# A helical minibinder against a Danaus CPAMD8 domain

The surface covered by this binder combines nonpolar side chains on β-strands, exposed loop backbone and a cluster of charges. It belongs to C3 and PZP alpha-2-macroglobulin domain-containing protein 8 (CPAMD8) from Danaus, and the sequence may represent a single domain.

Target: MTSGDQLPFDALIAGFQEEPIYIARAKHRGSLCPGKYVPSKQLAFLPWGHQEHRKSEFEVLCGYNAMWIKCRSPYLPSNVYVAGKSEVGRESLYIGRAMINNELVVGKVHMLYQTCYLPNQGKEVERTVFEVLAVGNNDTSEYNWKKQCFMVDCKPLCP

Starting binder: MSPEQLRIVRRLEKHLDRVLREKPGLSPRKRHIARKMAKQVREEEQDDEIFEFLAKQVTRILERLEKQ

Computed backbone of the complex, before any changes:
């Protein structure tokens, strides 16, 4: 088996931390929370509650092209892609990315707090200048989510 | 995109084409990632820091593929 890669060929590359990283989302404490997927670790990492949370069941965002728009809080383009929902007030959550220490990291944008939250090294890193994922024609069909599940009931990822 | 950035993109695209032509043993996934990364550099025109970073990563990826 060359790779049980469940990662689709059309999974969007959205950043880079020693390897290409991808867009993920998963449920966490009542939210549908965007974050990053790191292939070498076979885990999604979600920024929530000042911490980075690991998930072995998640969705990866797929599509042929990504449209990124540079944003400065509190402004957001009208064609931003809605990727999730907050546990507080059911606010929409968006996909954001920004540089951290010479790496490009993917996370969530929460406009109640006018901030992009990025999962990095166990923590949430905050940015008020970031790029947000947008939709070029008001048709979200150019993006779709595909489920990823690593064998949770067998054992934790080893080696 | 500035004229300098466009020159960098054109150089990266030529480098990509050469690597893909000269390394027929590369896996489909490695080819796909290289193409996707280079496409992002061409499309990244709104943030100079991200452009510079992505261009550097594509260069590093292509150099590694040349060694395989």
């Amino acid at each position: 088996m060359t790779s049980g890669d469940q990662l689709p060929f059309d999974a969007l590359i959205a950043g880079f931390q020693e390897e290409p990283i991808y867009i993920a989302r998963a449920k966490h404490r009542g939210s549908l929370c965007p974050g990053k997927y790191v292939p070498s670790k076979q885990l999604a990492f979600l920024p929530w509650g000042h911490q980075e949370h690991r998930k072995s069941e998640f969705e990866v965002l797929c599509g042929y092209n990504a449209m990124w728009i540079k944003c400065r809080s509190p402004y957001l383009p009208s064609n931003v892609y809605v990727a999730g929902k907050s546990e507080v007030g059911r606010e929409s959550l968006y996909i954001g990315r920004a540089m951290i220490n010479n790496e490009l990291v993917v996370g969530k944008v929460h406009m109640l707090y006018q901030t992009c939250y990025l999962p990095n090294q166990g923590k949430e890193v905050e940015r008020t200048v970031f790029e947000v994922l947008a939709v070029g024609n008001n048709d979200t069909s150019e993006y779709n989510w595909k489920k990823q599940c690593f064998m949770v009931d067998c054992k934790p990822l080893c080696p | 995109m500035s004229p300098e950035q466009l020159r960098i993109v054109r150089r990266l695209e030529k480098h990509l084409d050469r690597v893909l032509r000269e390394k027929p043993g590369l896996s489909p996934r490695k080819r796909h990632i290289a193409r996707k990364m280079a496409k992002q550099v061409r499309e990244e025109e709104q943030d100079d820091e991200i452009f510079e970073f992505l261009a550097k990563q594509v260069t590093r990826i292509l150099e590694r593929l040349e060694k395989q």

The 68-residue binder engages the target through its second and third helices and their connecting loop. Each candidate carries substitutions in the template, the best design so far. All structures and effects on binding are computed predictions, not laboratory measurements.

## Ile33 to Val, Lys39 to Arg, Glu44 to Asp

Ile33 rests on target Ile13, Lys39 hydrogen-bonds to target Asn65, and Glu44 pairs with target Arg97. Predicted affinity is essentially unchanged, and the template stays. Val33 and Arg39 only graze the target, but Asp44 keeps the salt bridge, and new hydrogen bonds from binder Lys36 and Glu43 may compensate.

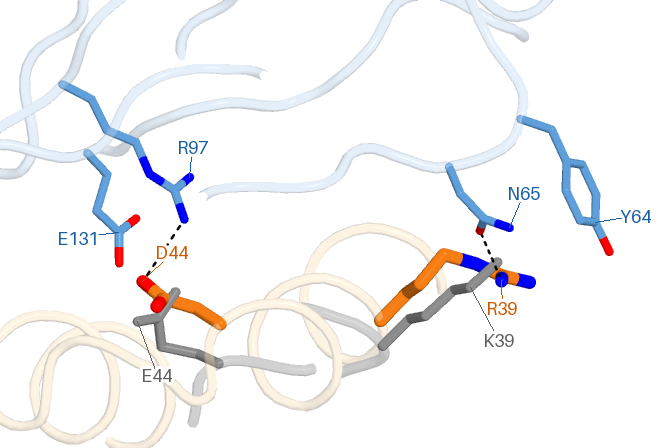
Glu44 to Asp and Lys39 to Arg near target Tyr64, Asn65, Arg97 and Glu131, with old side chains gray, new ones orange and target residues blue. The close-ups each come from a single predicted structure, whose polar contacts are dashed; only those that persist from model to model count as bonds in the text.

## Ile33 to Asp, Lys36 to Pro, Glu43 to Asp

Ile33 meets target Ile13, Lys36 bonds to the backbone of target Tyr64, and Glu43 brushes target Asn65 and Ala66. The candidate scores level with the template, which is retained. The binder shifts: Asp33 bonds to target Tyr22, while Pro36 and Asp43 make no lasting contact. Gains and losses apparently balance.

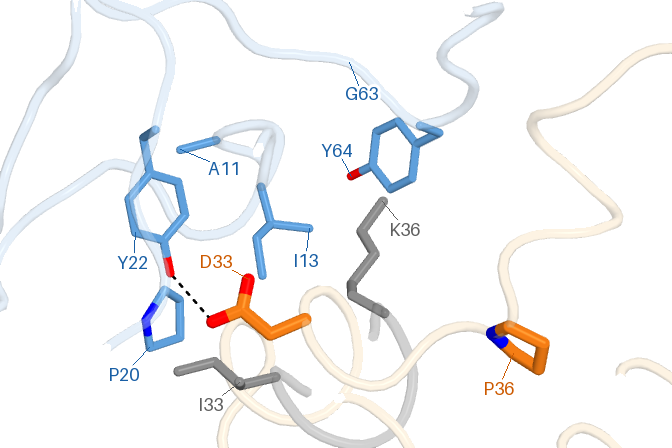
Ile33 to Asp and Lys36 to Pro near target Ile13, Tyr22 and Tyr64.

## Phe53 to Tyr

Phe53, in the third helix, lies against target Phe16, Met99, Asn102, Glu103 and Leu104. The predicted effect is strongly negative. No reliable binding mode emerges, suggesting that this site accommodates an added hydroxyl poorly.

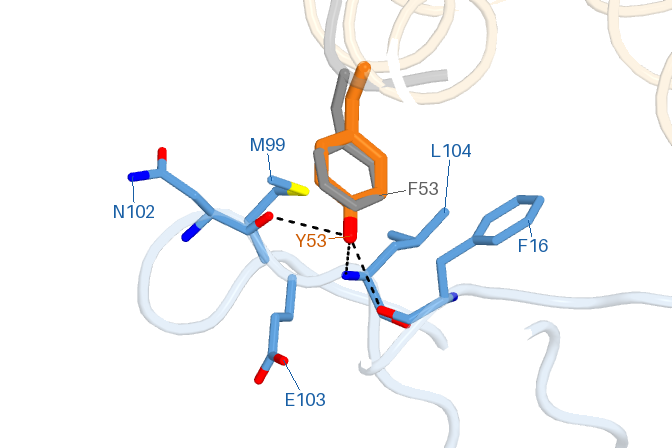
Phe53 to Tyr among target Phe16, Met99 and Leu104.

## Gln40 to Trp

Gln40, in the second helix, hydrogen-bonds to target Arg97 and the backbone of target Ile13. Predicted affinity falls. The indole covers target Ile13, Ala14, Gly15 and Leu104, but binder Asp47, Glu49 and Leu54 lose packing, perhaps displaced by its bulk.

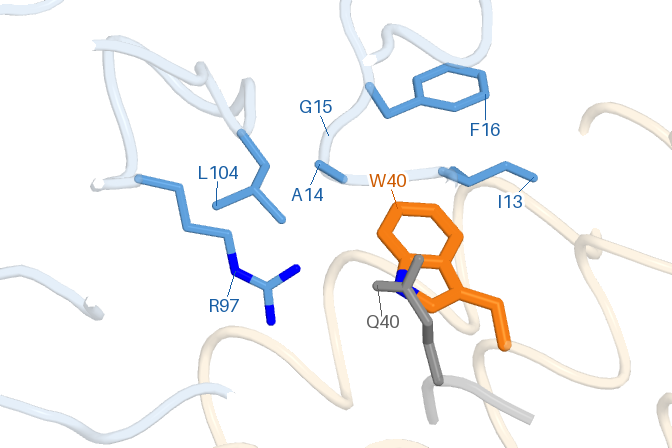
Gln40 to Trp near target Ile13, Arg97 and Leu104.

## His32 to Asn

His32, in the second helix, touches target Phe9 and bonds to its backbone. Predicted affinity rises sharply, and this candidate becomes the template. Asn32 keeps both interactions, while binder Lys36 gains backbone bonds to target Phe9 and Ala11, and binder Lys39 settles against target Asn65. The compact amide may let the helix seat better.

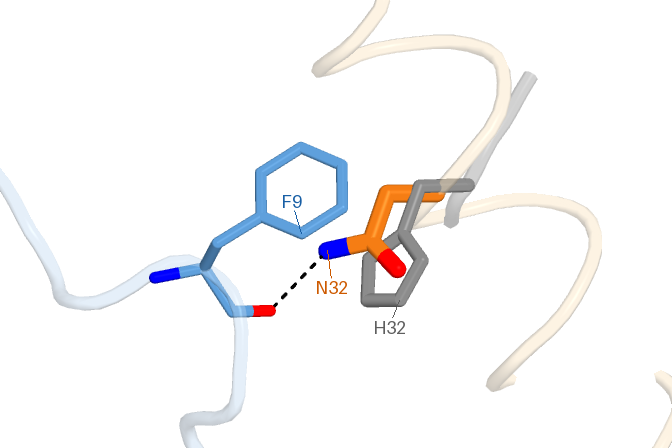
His32 to Asn beside target Phe9.

## Phe53 to Lys

Phe53 occupies the largely nonpolar site around target Phe16, Met99 and Leu104. The substitution is computed to be highly unfavorable. The complex becomes uncertain, plausibly because a flexible, charged chain cannot replace the ring's packing.

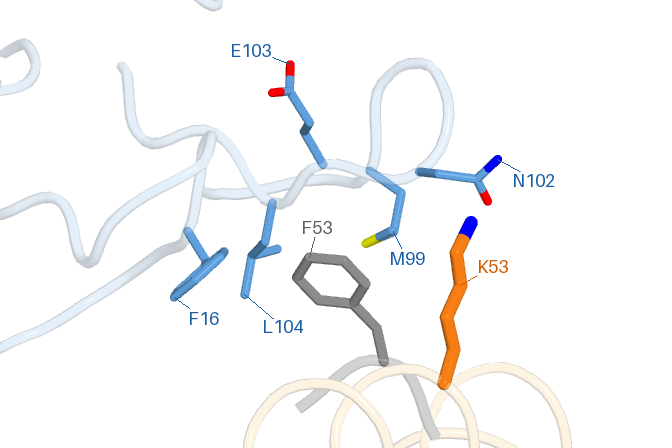
Phe53 to Lys, overlaid on the template's pose, among target Phe16, Met99 and Leu104.

## Met37 to Val

Met37, in the second helix, contacts target Ile13 and Phe16. The candidate scores far below the template. Valine touches both residues, and binder Lys39 loses its packing on target Asn65. The contacts hardly explain so large a drop, though a short, branched chain may fit less well.

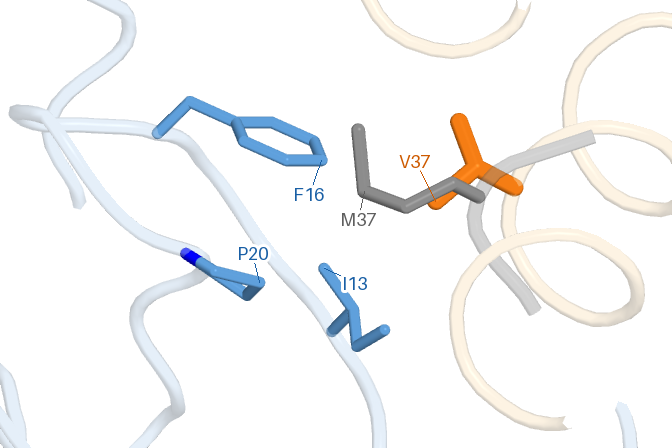
Met37 to Val near target Ile13, Phe16 and Pro20.

## Glu45 to Phe, Glu49 to Lys

Glu45, in the loop, skims target Lys70 and Glu131, while Glu49 leans on target Met99. Together the substitutions are expected to reduce affinity greatly. No dependable pose results. Losing two acids near target Lys70 and Arg97 might matter, but neither change is tested alone.

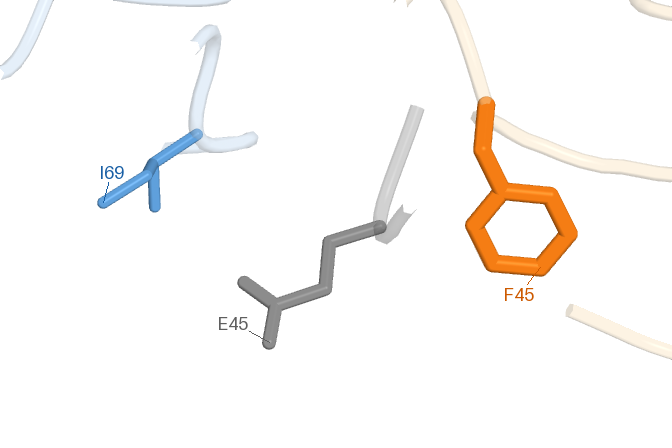
Glu45 to Phe, overlaid on the template's pose, near target Ile69.

## Met37 to Lys

Met37 lies on the hydrophobic pair of target Ile13 and Phe16. Predicted affinity falls steeply, and the binder has no convincing placement. Lysine has comparable length, but burying its charge here is probably costly.

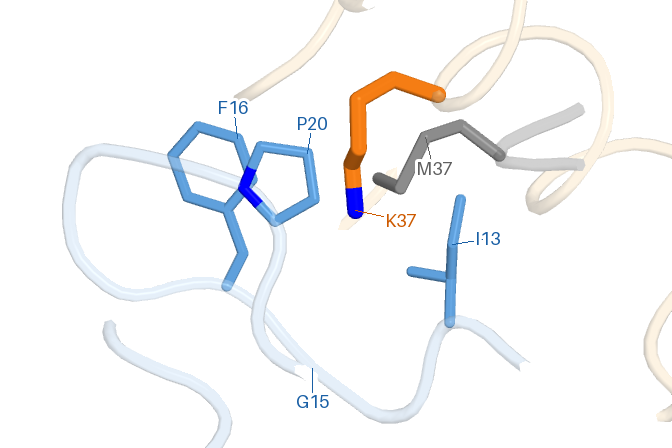
Met37 to Lys near target Ile13, Phe16 and Pro20.

## Asp47 to Glu, Gln57 to Lys

Asp47, in the loop, forms a salt bridge with target Lys70, and Gln57 touches target Phe16. The predicted effect is markedly negative. Both replacements keep their packing partners, and Glu47 gains a backbone hydrogen bond with target Glu131, but the salt bridge disappears. That loss or the new charge beside target Phe16 could be responsible.

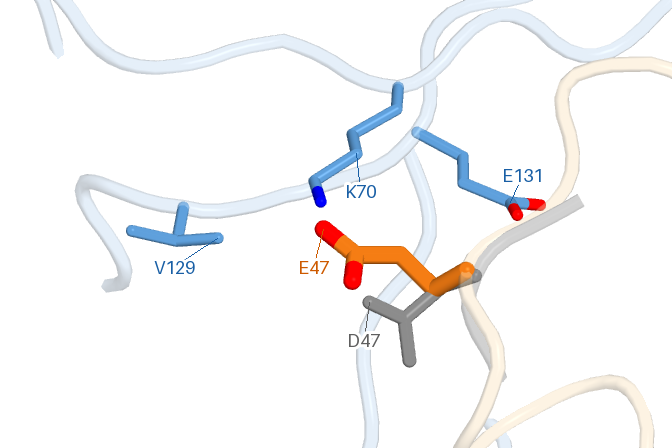
Asp47 to Glu near target Lys70, Val129 and Glu131.

## Asn32 to Trp, Glu45 to Trp

Asn32 bonds to the backbone of target Phe9, and Glu45 lies at the fringe of target Lys70 and Glu131. This pair is computed to be very unfavorable. The binding mode is unresolved, and either indole might crowd the interface.

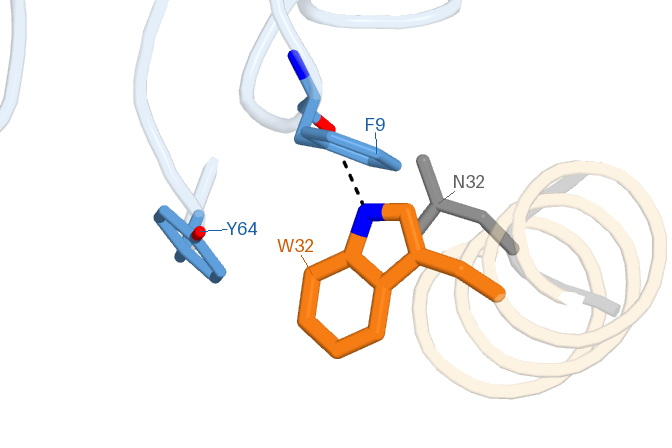
Asn32 to Trp near target Phe9 and Tyr64.

## Asn32 to Thr

Asn32 both packs against target Phe9 and bonds to its backbone. The candidate scores below the template. Threonine keeps only the packing, probably because its hydroxyl lacks the reach of asparagine or histidine.

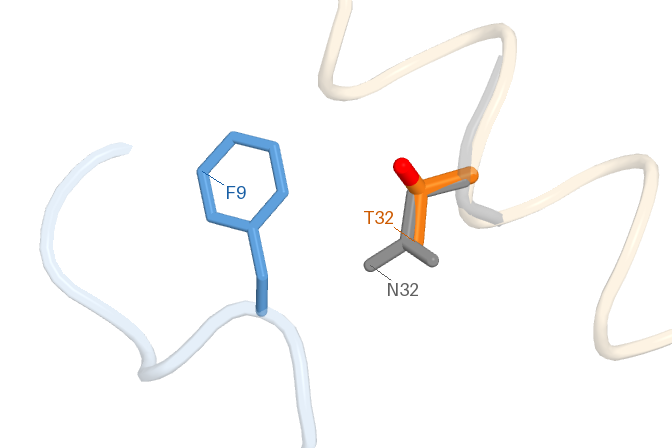
Asn32 to Thr beside target Phe9.

## Glu44 to Lys, Arg64 to Lys

In the current template, neither Glu44 in the loop nor Arg64 in the third helix holds a persistent target contact. The substitutions are expected to enhance affinity, and both are carried forward. Lys44 forms a salt bridge with target Glu131, a plausible source of the gain, though it is not isolated. Lys64 stays clear of the target.

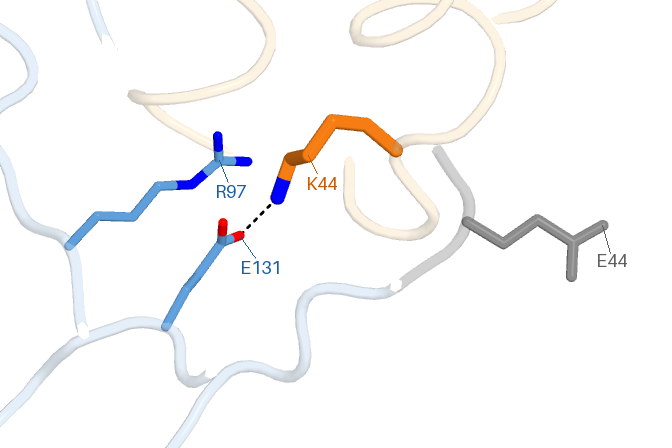
Glu44 to Lys near target Arg97 and Glu131.

## Asp17 to Asn, Pro28 to Lys, Asp48 to Glu

Asp17, in the first helix, makes no stable target contact, Pro28 touches target Phe9, and Asp48 sits near the like charge of target Glu131. Predicted affinity falls substantially. Lys28 still meets target Phe9, while Asn17 and Glu48 have no steady partner. Repulsion may contribute, as binder Lys44 now approaches target Arg97 and binder Asp47 approaches target Glu131.

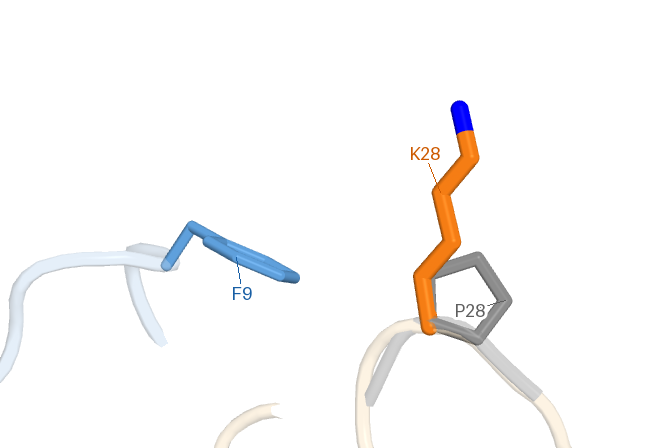
Pro28 to Lys beside target Phe9.

## Ile33 to Leu, Gln46 to Arg, Glu49 to Arg

Ile33 contacts target Ile13, Gln46 grazes target Lys70 and Glu131, and Glu49 rests on target Met99. The candidate scores far below the template and yields no trustworthy complex. The arginines may be repelled by target Lys70 and Arg97, although Leu33 cannot be excluded.

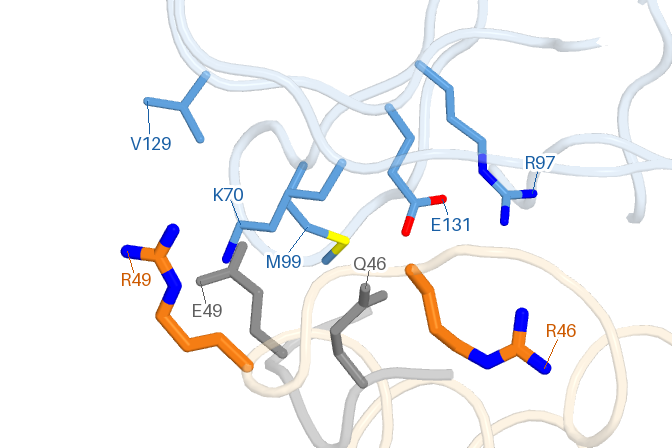
Glu49 to Arg and Gln46 to Arg, overlaid on the template's pose, near target Lys70, Arg97 and Met99.

## Pro28 to Glu, Gln40 to Ala, Lys44 to Glu

Pro28 meets target Phe9, Gln40 bonds to target Ile13 and Arg97, and Lys44 pairs with target Glu131. The predicted effect is positive, and all three substitutions enter the template. Glu28 keeps the contact, Ala40 gives up both bonds, and Glu44 pairs with target Arg97. Binder Met37 now reaches target Pro20, and binder Glu43 bonds to the backbone of target Ala66. Alanine may allow a closer fit, but the credit cannot be divided.

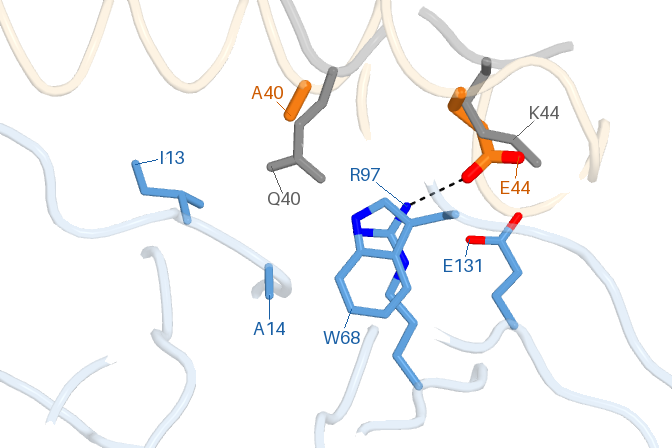
Lys44 to Glu and Gln40 to Ala near target Ile13, Arg97 and Glu131.

## Ile50 to Leu, Phe53 to Leu

Ile50 contacts target Met99, Leu104 and Glu131, next to the site filled by Phe53. The change is computed to be severely unfavorable, leaving no credible pose. Both positions remain hydrophobic, so shape presumably matters at one or both.

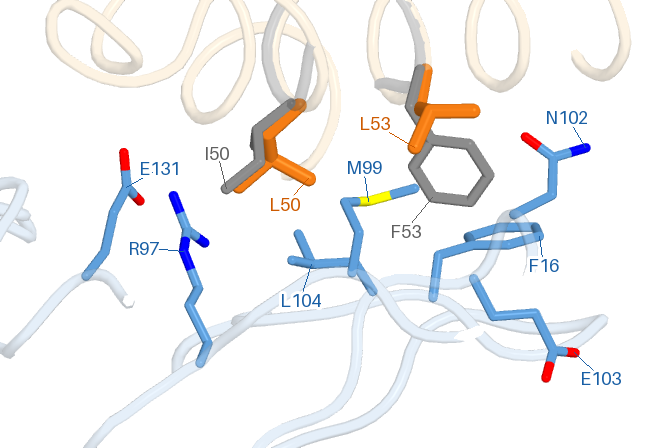
Phe53 to Leu and Ile50 to Leu, overlaid on the template's pose, near target Phe16, Met99 and Leu104.

## Ile33 to Met, Phe53 to Trp

Ile33 now only brushes target Ile13, Pro20 and Tyr22, while Phe53 holds its site between target Phe16 and Met99. Predicted affinity falls. Met33 reaches target Pro20, but Trp53 loses target Phe16 and Leu104, suggesting that the larger ring fits poorly.

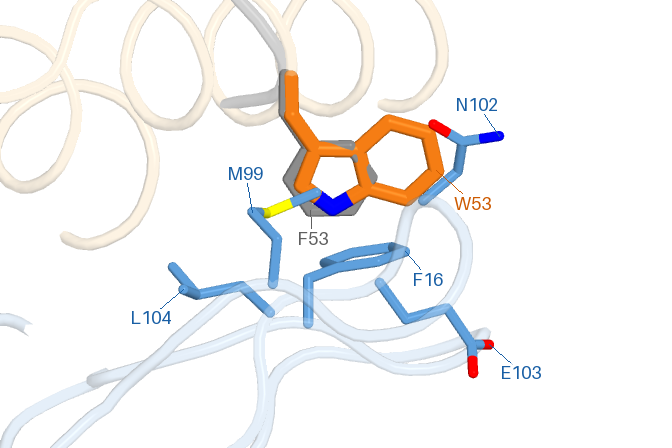
Phe53 to Trp among target Phe16, Met99 and Leu104.

## The resulting design and its site

The best design carries Pro28 to Glu, His32 to Asn, Gln40 to Ala and Arg64 to Lys. It scores far above the start, with a confidently predicted interface.

Final binder: MSPEQLRIVRRLEKHLDRVLREKPGLSERKRNIARKMAKAVREEEQDDEIFEFLAKQVTRILEKLEKQ

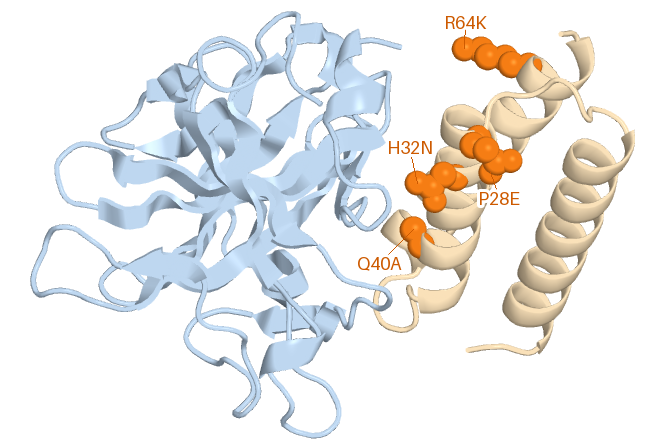
The final complex, with the target pale blue, the binder pale orange and side chains differing from the start as orange spheres.

The predictions favor a closely fitted hydrophobic center: binder Phe53, flanked by Ile50 and Leu54, on the patch formed by target Phe16, Met99 and Leu104, and binder Met37 across target Ile13, Phe16 and Pro20. Along the target's Phe9 loop, they favor asparagine at binder position 32, with Lys36 also bonding to the backbone. Near the target's charged cluster, they favor binder Asp47 facing Lys70, while binder position 44 accepts either charge, pairing with target Arg97 or Glu131.

The changes to avoid, on these predictions, are replacing binder Phe53, shortening or charging Met37, and placing tryptophan at position 40, where alanine suffices. Basic residues at binder position 49 and large aromatics at 45 are also suspect, though tested only in combination.